Q: A glutamate in a target loop takes hydrogen bonds from two binder loops at once. Which proteins are these?

A: The target is a LysR family transcriptional regulator substrate-binding protein from Bacillales, and the binder is a nanobody, numbered sequentially. All structures and outcomes here are model predictions, untested by experiment.

Q: The target reads: MYASIPLYREEYVLVVSEKHELATEDSISVNQLQSLPMIMYPKQFLGRRLLDAHSQQHGIHLNTVVETTTGPSLFRFVKANIGATLQPLPLSRSLDEPDLRIIPINDYPPTREIGIVYRADKYLSYAVQRFIETMVEKLKL

The starting binder reads: QVQLVESGGGLVQAEGSLRLSCLVSGDIFSRATLGWYRQAPGKQREFVARILSDGDTKYADSVRGRFTISKDNSKKTLYLQMGSLQPEDTAVYYCRLLYRESYWGQGTQVTVSS

Predicted structure:
Amino acid sequence: MYASIPLYREEYVLVVSEKHELATEDSISVNQLQSLPMIMYPKQFLGRRLLDAHSQQHGIHLNTVVETTTGPSLFRFVKANIGATLQPLPLSRSLDEPDLRIIPINDYPPTREIGIVYRADKYLSYAVQRFIETMVEKLKL
Amino acid sequence: QVQLVESGGGLVQAEGSLRLSCLVSGDIFSRATLGWYRQAPGKQREFVARILSDGDTKYADSVRGRFTISKDNSKKTLYLQMGSLQPEDTAVYYCRLLYRESYWGQGTQVTVSS
Repeated sequence: MYASIPLYREEYVLVVSEKHELATEDSISVNQLQSLPMIMYPKQFLGRRLLDAHSQQHGIHLNTVVETTTGPSLFRFVKANIGATLQPLPLSRSLDEPDLRIIPINDYPPTREIGIVYRADKYLSYAVQRFIETMVEKLKL
Repeated sequence: QVQLVESGGGLVQAEGSLRLSCLVSGDIFSRATLGWYRQAPGKQREFVARILSDGDTKYADSVRGRFTISKDNSKKTLYLQMGSLQPEDTAVYYCRLLYRESYWGQGTQVTVSS
């Protein structure tokens, strides 16, 4: 039996090459995703399913032109300006890539929930219990 | 903290030339997309030129062939050499730095008299 503790939510942003036509925009609307060639994870990935569900909710269809299974491969295609991608903002900021740009979505950005998942039917060591308590104390919104 | 300071504006006769400068503070100058925009009275701000982190340039059709964008990474300075100036080039010129966020200068006035 698993239990979960929600901690916070992260917004998704558009990540593009510096050479991309949208790269100089301060922000975009979610509807602008309809026309863009996209680099995505396959449909069985949780992140992809979240983005597909969000797109369905807002009446848009993502135009996936490349599917790839790893982050490094995905960003290689984005750097080559083959397409754009959607990624969580904290991940995108951590990339430290001068040839990439991050473009916020100003109306209905996709979001994901970050939390702790653990086995509720297993003994947790004292150190693990303190770690969980500390994370909840410091990070839960 | 990123700050942008434009200079080099002023009054010039038609067909004249000006060189705008934009001094940028901070560490991200060489990694950023840099650009010039302008706003004439009663109009929306419009794109003039931009230079990518790798030096690739792009110009608005209205200024192509007359204006040259360049940068000096060691001086953290963006330039716009403006030639063959016409009265319709009269505007406040703004420099922009874009990396993860946009930063704008306060602008410098360029006035072209006929």

In the binder, CDR1's Arg31 salt-bridges target Asp96, while CDR3's Glu101 grazes target Arg93. Does p.Arg31Val + p.Glu101Asp reduce predicted affinity?

A: No, it raises it, giving a new working design. Val31 loses the bridge but keeps contact with target Pro98. The shorter Asp101 bridges Arg93, a plausible but unisolated source of the gain.

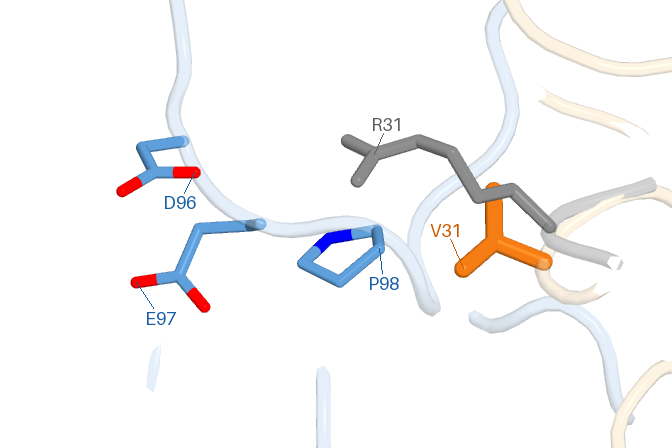
The p.Arg31Val mutation near target Asp96 and Pro98, with the old side chain gray, the new orange and target residues blue. Only one of the repeated predictions is pictured each time, with dashes for its possible hydrogen bonds; the text counts only contacts that most of the models share.

Q: CDR2's Leu52 touches target Glu18 and Lys19, binder Asp54 bridges Lys19, and binder Arg100 meets target Arg93 and Ile102. Is p.Leu52Phe + p.Asp54His + p.Arg100Lys predicted to bind more strongly?

A: No, far more weakly, without a reliable docking arrangement. Removing Lys19's acidic partner may contribute.

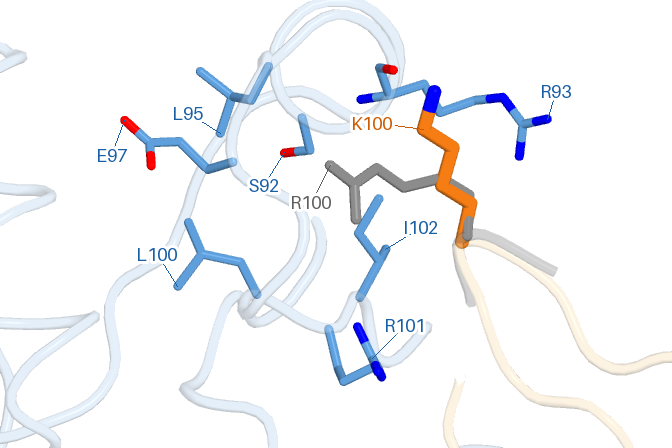
The p.Arg100Lys mutation, overlaid on the earlier pose, near target Arg93 and Ile102.

Q: CDR3's Ser102 brushes target Asp26. Does predicted binding survive p.Ser102Leu intact?

A: No, it weakens sharply. Leucine presses against Asp26, probably crowding a charge that prefers polar company.

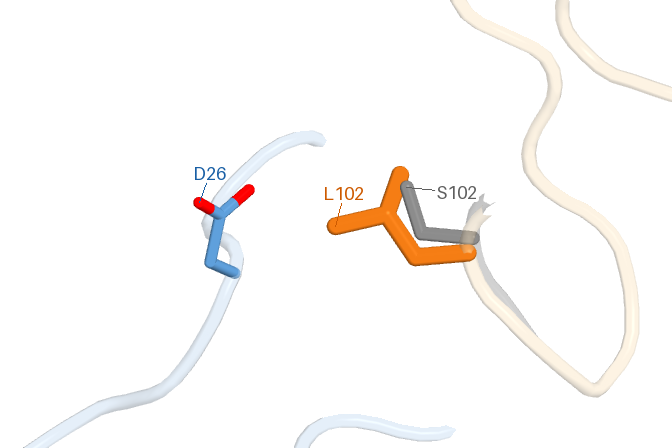
The p.Ser102Leu mutation beside target Asp26.

Q: CDR2's Ser53 hydrogen-bonds to target Glu18. Characterise the modelled effect of p.Ser53His.

A: Neutral: binding is essentially unaltered. Histidine keeps the Glu18 bonds and reaches target Pro98 and Asp99, yet these additions bring no clear gain.

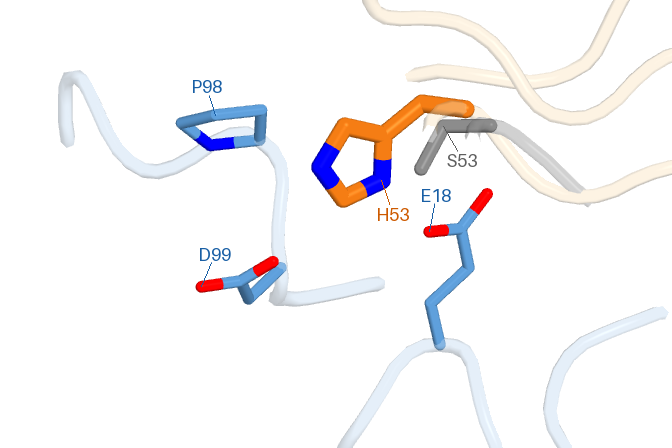
The p.Ser53His mutation among target Glu18, Pro98 and Asp99.

Q: CDR3's Leu98 rests against target Thr24 and Arg101. Does p.Leu98Ile reduce predicted affinity?

A: No, it stays about level. Isoleucine retains only Thr24, suggesting that a similar-sized hydrophobe suffices.

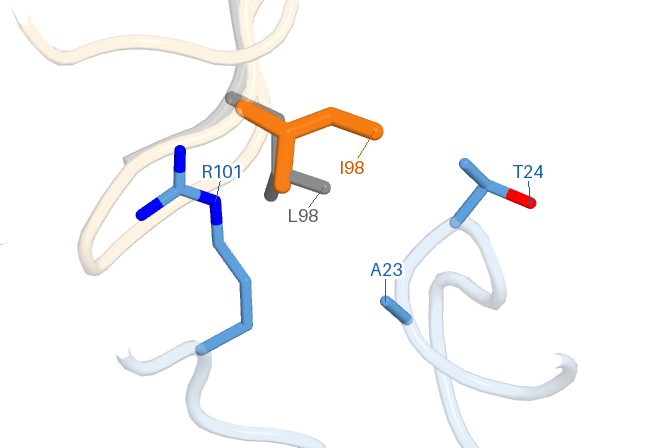
The p.Leu98Ile mutation near target Thr24 and Arg101.

Q: The working design still has Ser102 skimming target Asp26. Is p.Ser102Gly predicted to bind more strongly?

A: No, more weakly. Glycine makes no lasting contact, binder framework residues engage target Thr24 and Asp26, and binder Ser53 loses its Glu18 bonds. Added flexibility may shift the pose.

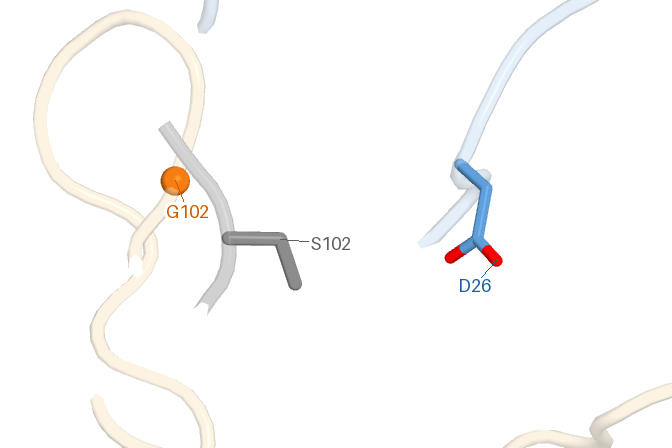
The p.Ser102Gly mutation near target Asp26.

Q: Binder Val31 touches target Pro98, and its backbone bonds to target Arg101. Does predicted binding survive p.Val31Leu intact?

A: Yes, intact. Leucine preserves both contacts, so the extra carbon apparently matters little.

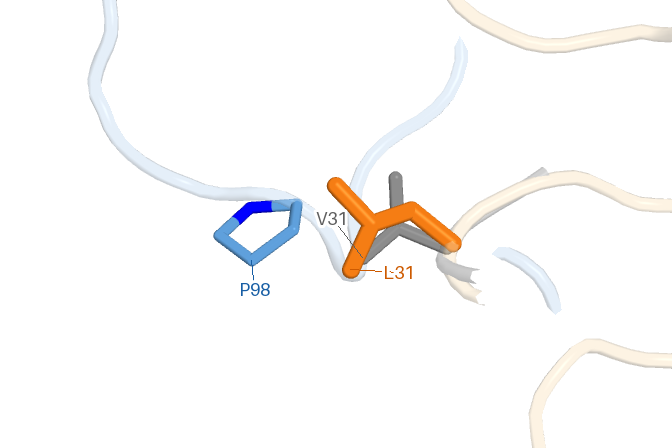
The p.Val31Leu mutation beside target Pro98.

Q: CDR1's Ala32 grazes target Glu18 and Arg101, and binder Leu52 spans Glu18 and Lys19. Characterise the modelled effect of p.Ala32Ser + p.Leu52Ala.

A: Unfavourable: binding suffers. Ser32 remains marginal, while Ala52 loses Lys19, perhaps being too short to cover that lysine's carbon chain.

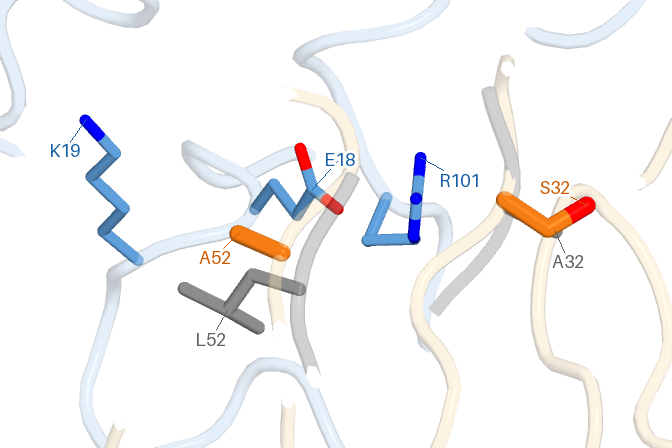
The p.Ala32Ser + p.Leu52Ala mutations near target Glu18, Lys19 and Arg101.

Q: Binder Val31 meets target Pro98, while binder Leu52 and Ser53 meet target Glu18. Does p.Val31Arg + p.Leu52Tyr + p.Ser53His reduce predicted affinity?

A: No, it raises it, and this becomes the working design. Arg31 regains target Asp96, Tyr52 covers Glu18 and Lys19, and His53 bonds to Glu18, Asp99 and Pro98's backbone. Histidine alone was neutral, so the gain probably needs at least one companion mutation.

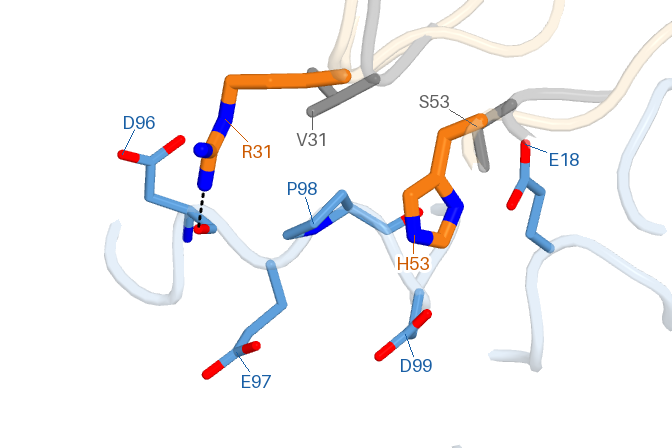
The p.Val31Arg + p.Ser53His mutations near target Glu18, Asp96, Pro98 and Asp99.

Q: Binder His53 links target Glu18 and Asp99, binder Arg100 now bridges target Asp96, and binder Asp101 bridges target Arg93. Is p.His53Phe + p.Arg100Tyr + p.Asp101Trp predicted to bind more strongly?

A: No, far more weakly, and its placement is uncertain. These aromatics cannot form the salt bridges, and phenylalanine cannot replace histidine's hydrogen bonds, though blame cannot be apportioned.

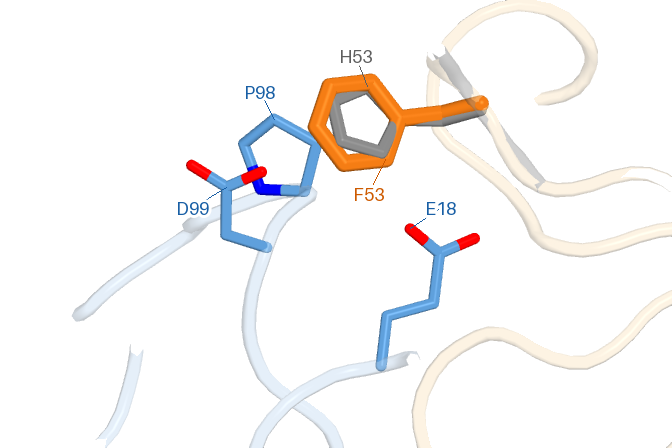
The p.His53Phe mutation, overlaid on the earlier pose, near target Glu18 and Asp99.

Q: Binder Ala32 skims target Glu18, binder His53 bonds to it, and binder Arg100 contacts target Arg93 and Asp96. Does predicted binding survive p.Ala32Ser + p.His53Ser + p.Arg100Tyr intact?

A: Yes, intact, but without gain. Ser32 stays peripheral, Ser53 holds Glu18, and Tyr100 lies against target Arg93, Asp96, Arg101 and Ile102. Its tolerance here points to Phe53 or Trp101 in the previous candidate's loss.

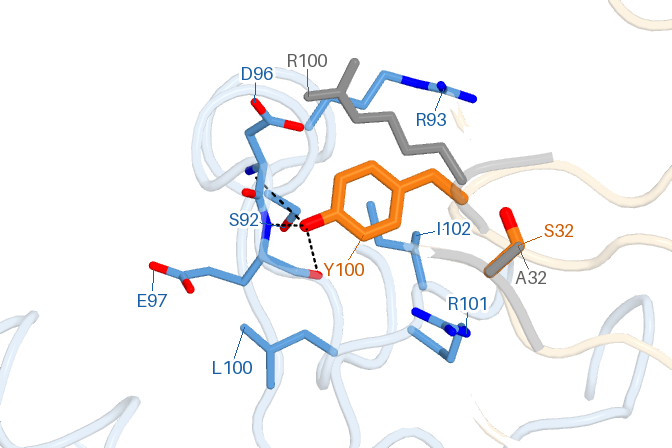
The p.Ala32Ser + p.Arg100Tyr mutations near target Arg93, Asp96, Arg101 and Ile102.

Q: Binder Tyr52 and Asp56 both engage target Lys19, and binder Leu98 touches target Thr24 and Arg101. Characterise the modelled effect of p.Tyr52Ala + p.Asp56Lys + p.Leu98Phe.

A: Strongly unfavourable: binding suffers badly. Ala52 loses Lys19, and Lys56 replaces a salt bridge with a like charge. Either could outweigh Phe98's added contacts with target Ala23 and Ile103, or the ring itself may fit poorly.

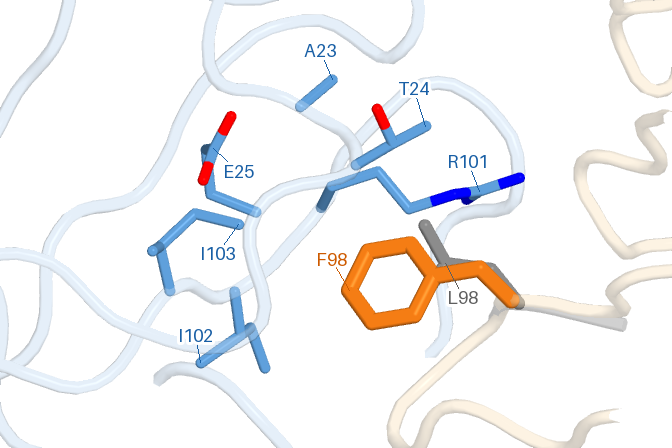
The p.Leu98Phe mutation among target Ala23, Thr24, Arg101 and Ile103.

Q: Binder Arg31, Asp54 and Asp101 bridge target Asp96, Lys19 and Arg93, respectively. Does p.Arg31Gln + p.Asp54Asn + p.Asp101Thr reduce predicted affinity?

A: Yes, it reduces it. All those bridges vanish, although Gln31 retains target Pro98. Since position 31 has tolerated uncharged residues, the lost acids are likelier causes.

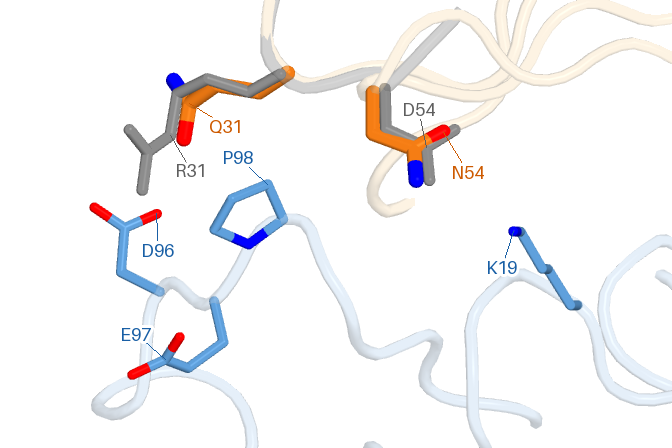
The p.Arg31Gln + p.Asp54Asn mutations near target Lys19, Asp96 and Pro98.

Q: CDR1's Thr33 bonds to target Glu18 and Arg101, binder Arg50 touches target Thr24, and binder His53 also holds Glu18. Is p.Thr33Met + p.Arg50His + p.His53Lys predicted to bind more strongly?

A: No, far more weakly. His50 keeps Thr24 and Lys53 bridges target Asp99, but neither Met33 nor Lys53 hydrogen-bonds to Glu18. Losing that network is the likely cost.

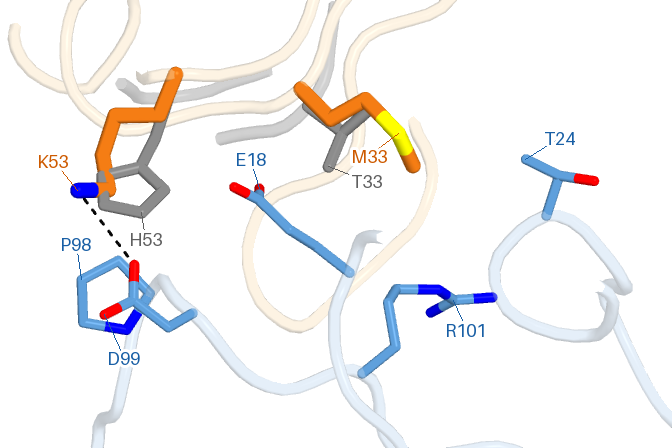
The p.Thr33Met + p.His53Lys mutations near target Glu18, Asp99 and Arg101.

Q: Binder Arg100 bridges target Asp96 and lies against target Arg93, bonding to its backbone. Does predicted binding survive p.Arg100Gln intact?

A: Yes, and it improves, so the mutation is kept. Glutamine gives up the bridge but adds a hydrogen bond to Arg93's side chain and touches target Ile102. A neutral amide probably suits this spot beside an arginine better than another positive charge.

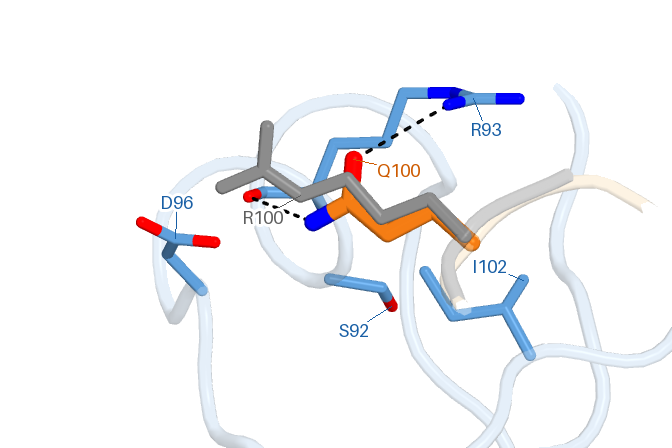
The p.Arg100Gln mutation near target Arg93, Asp96 and Ile102.

Q: Which design is best overall?

A: That last candidate, predicted to bind far better than the start. It carries p.Leu52Tyr + p.Ser53His + p.Arg100Gln + p.Glu101Asp, with Arg31 restored: QVQLVESGGGLVQAEGSLRLSCLVSGDIFSRATLGWYRQAPGKQREFVARIYHDGDTKYADSVRGRFTISKDNSKKTLYLQMGSLQPEDTAVYYCRLLYQDSYWGQGTQVTVSS

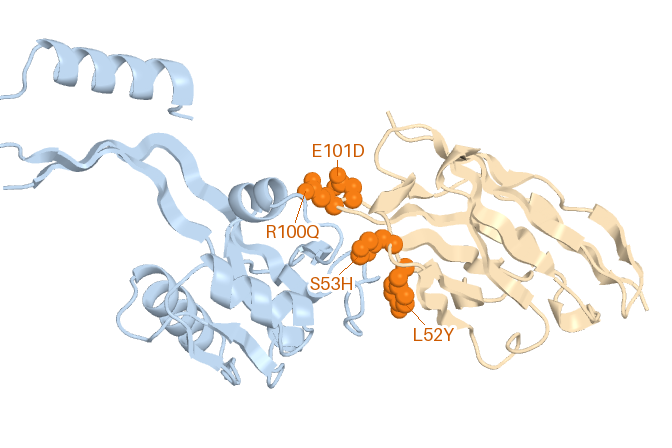
The final complex, target pale blue and binder pale orange, with side chains differing from the start as orange spheres.

Q: What does this target want from a binder?

A: The predictions favour hydrogen-bond donors around target Glu18: binder Thr33, and histidine or serine at 53. Target Lys19 suits acids at binder 54 and 56, with tyrosine or leucine at 52. Target Arg93 suits binder Asp101 and a neutral, polar Gln100. These preferences rest largely on combined mutations.

Binder Arg96 pairs with target Asp26, and binder Tyr99 bonds along the target's Asp96 loop, though neither was varied. Binder 98 accepts leucine or isoleucine. Position 31 is permissive, and its Asp96 bridge is absent from the final model.

The predictions argue against shrinking binder 52 to alanine, stripping the bonds to Glu18, removing the acids facing Lys19 and Arg93, or replacing binder Ser102 with leucine or glycine.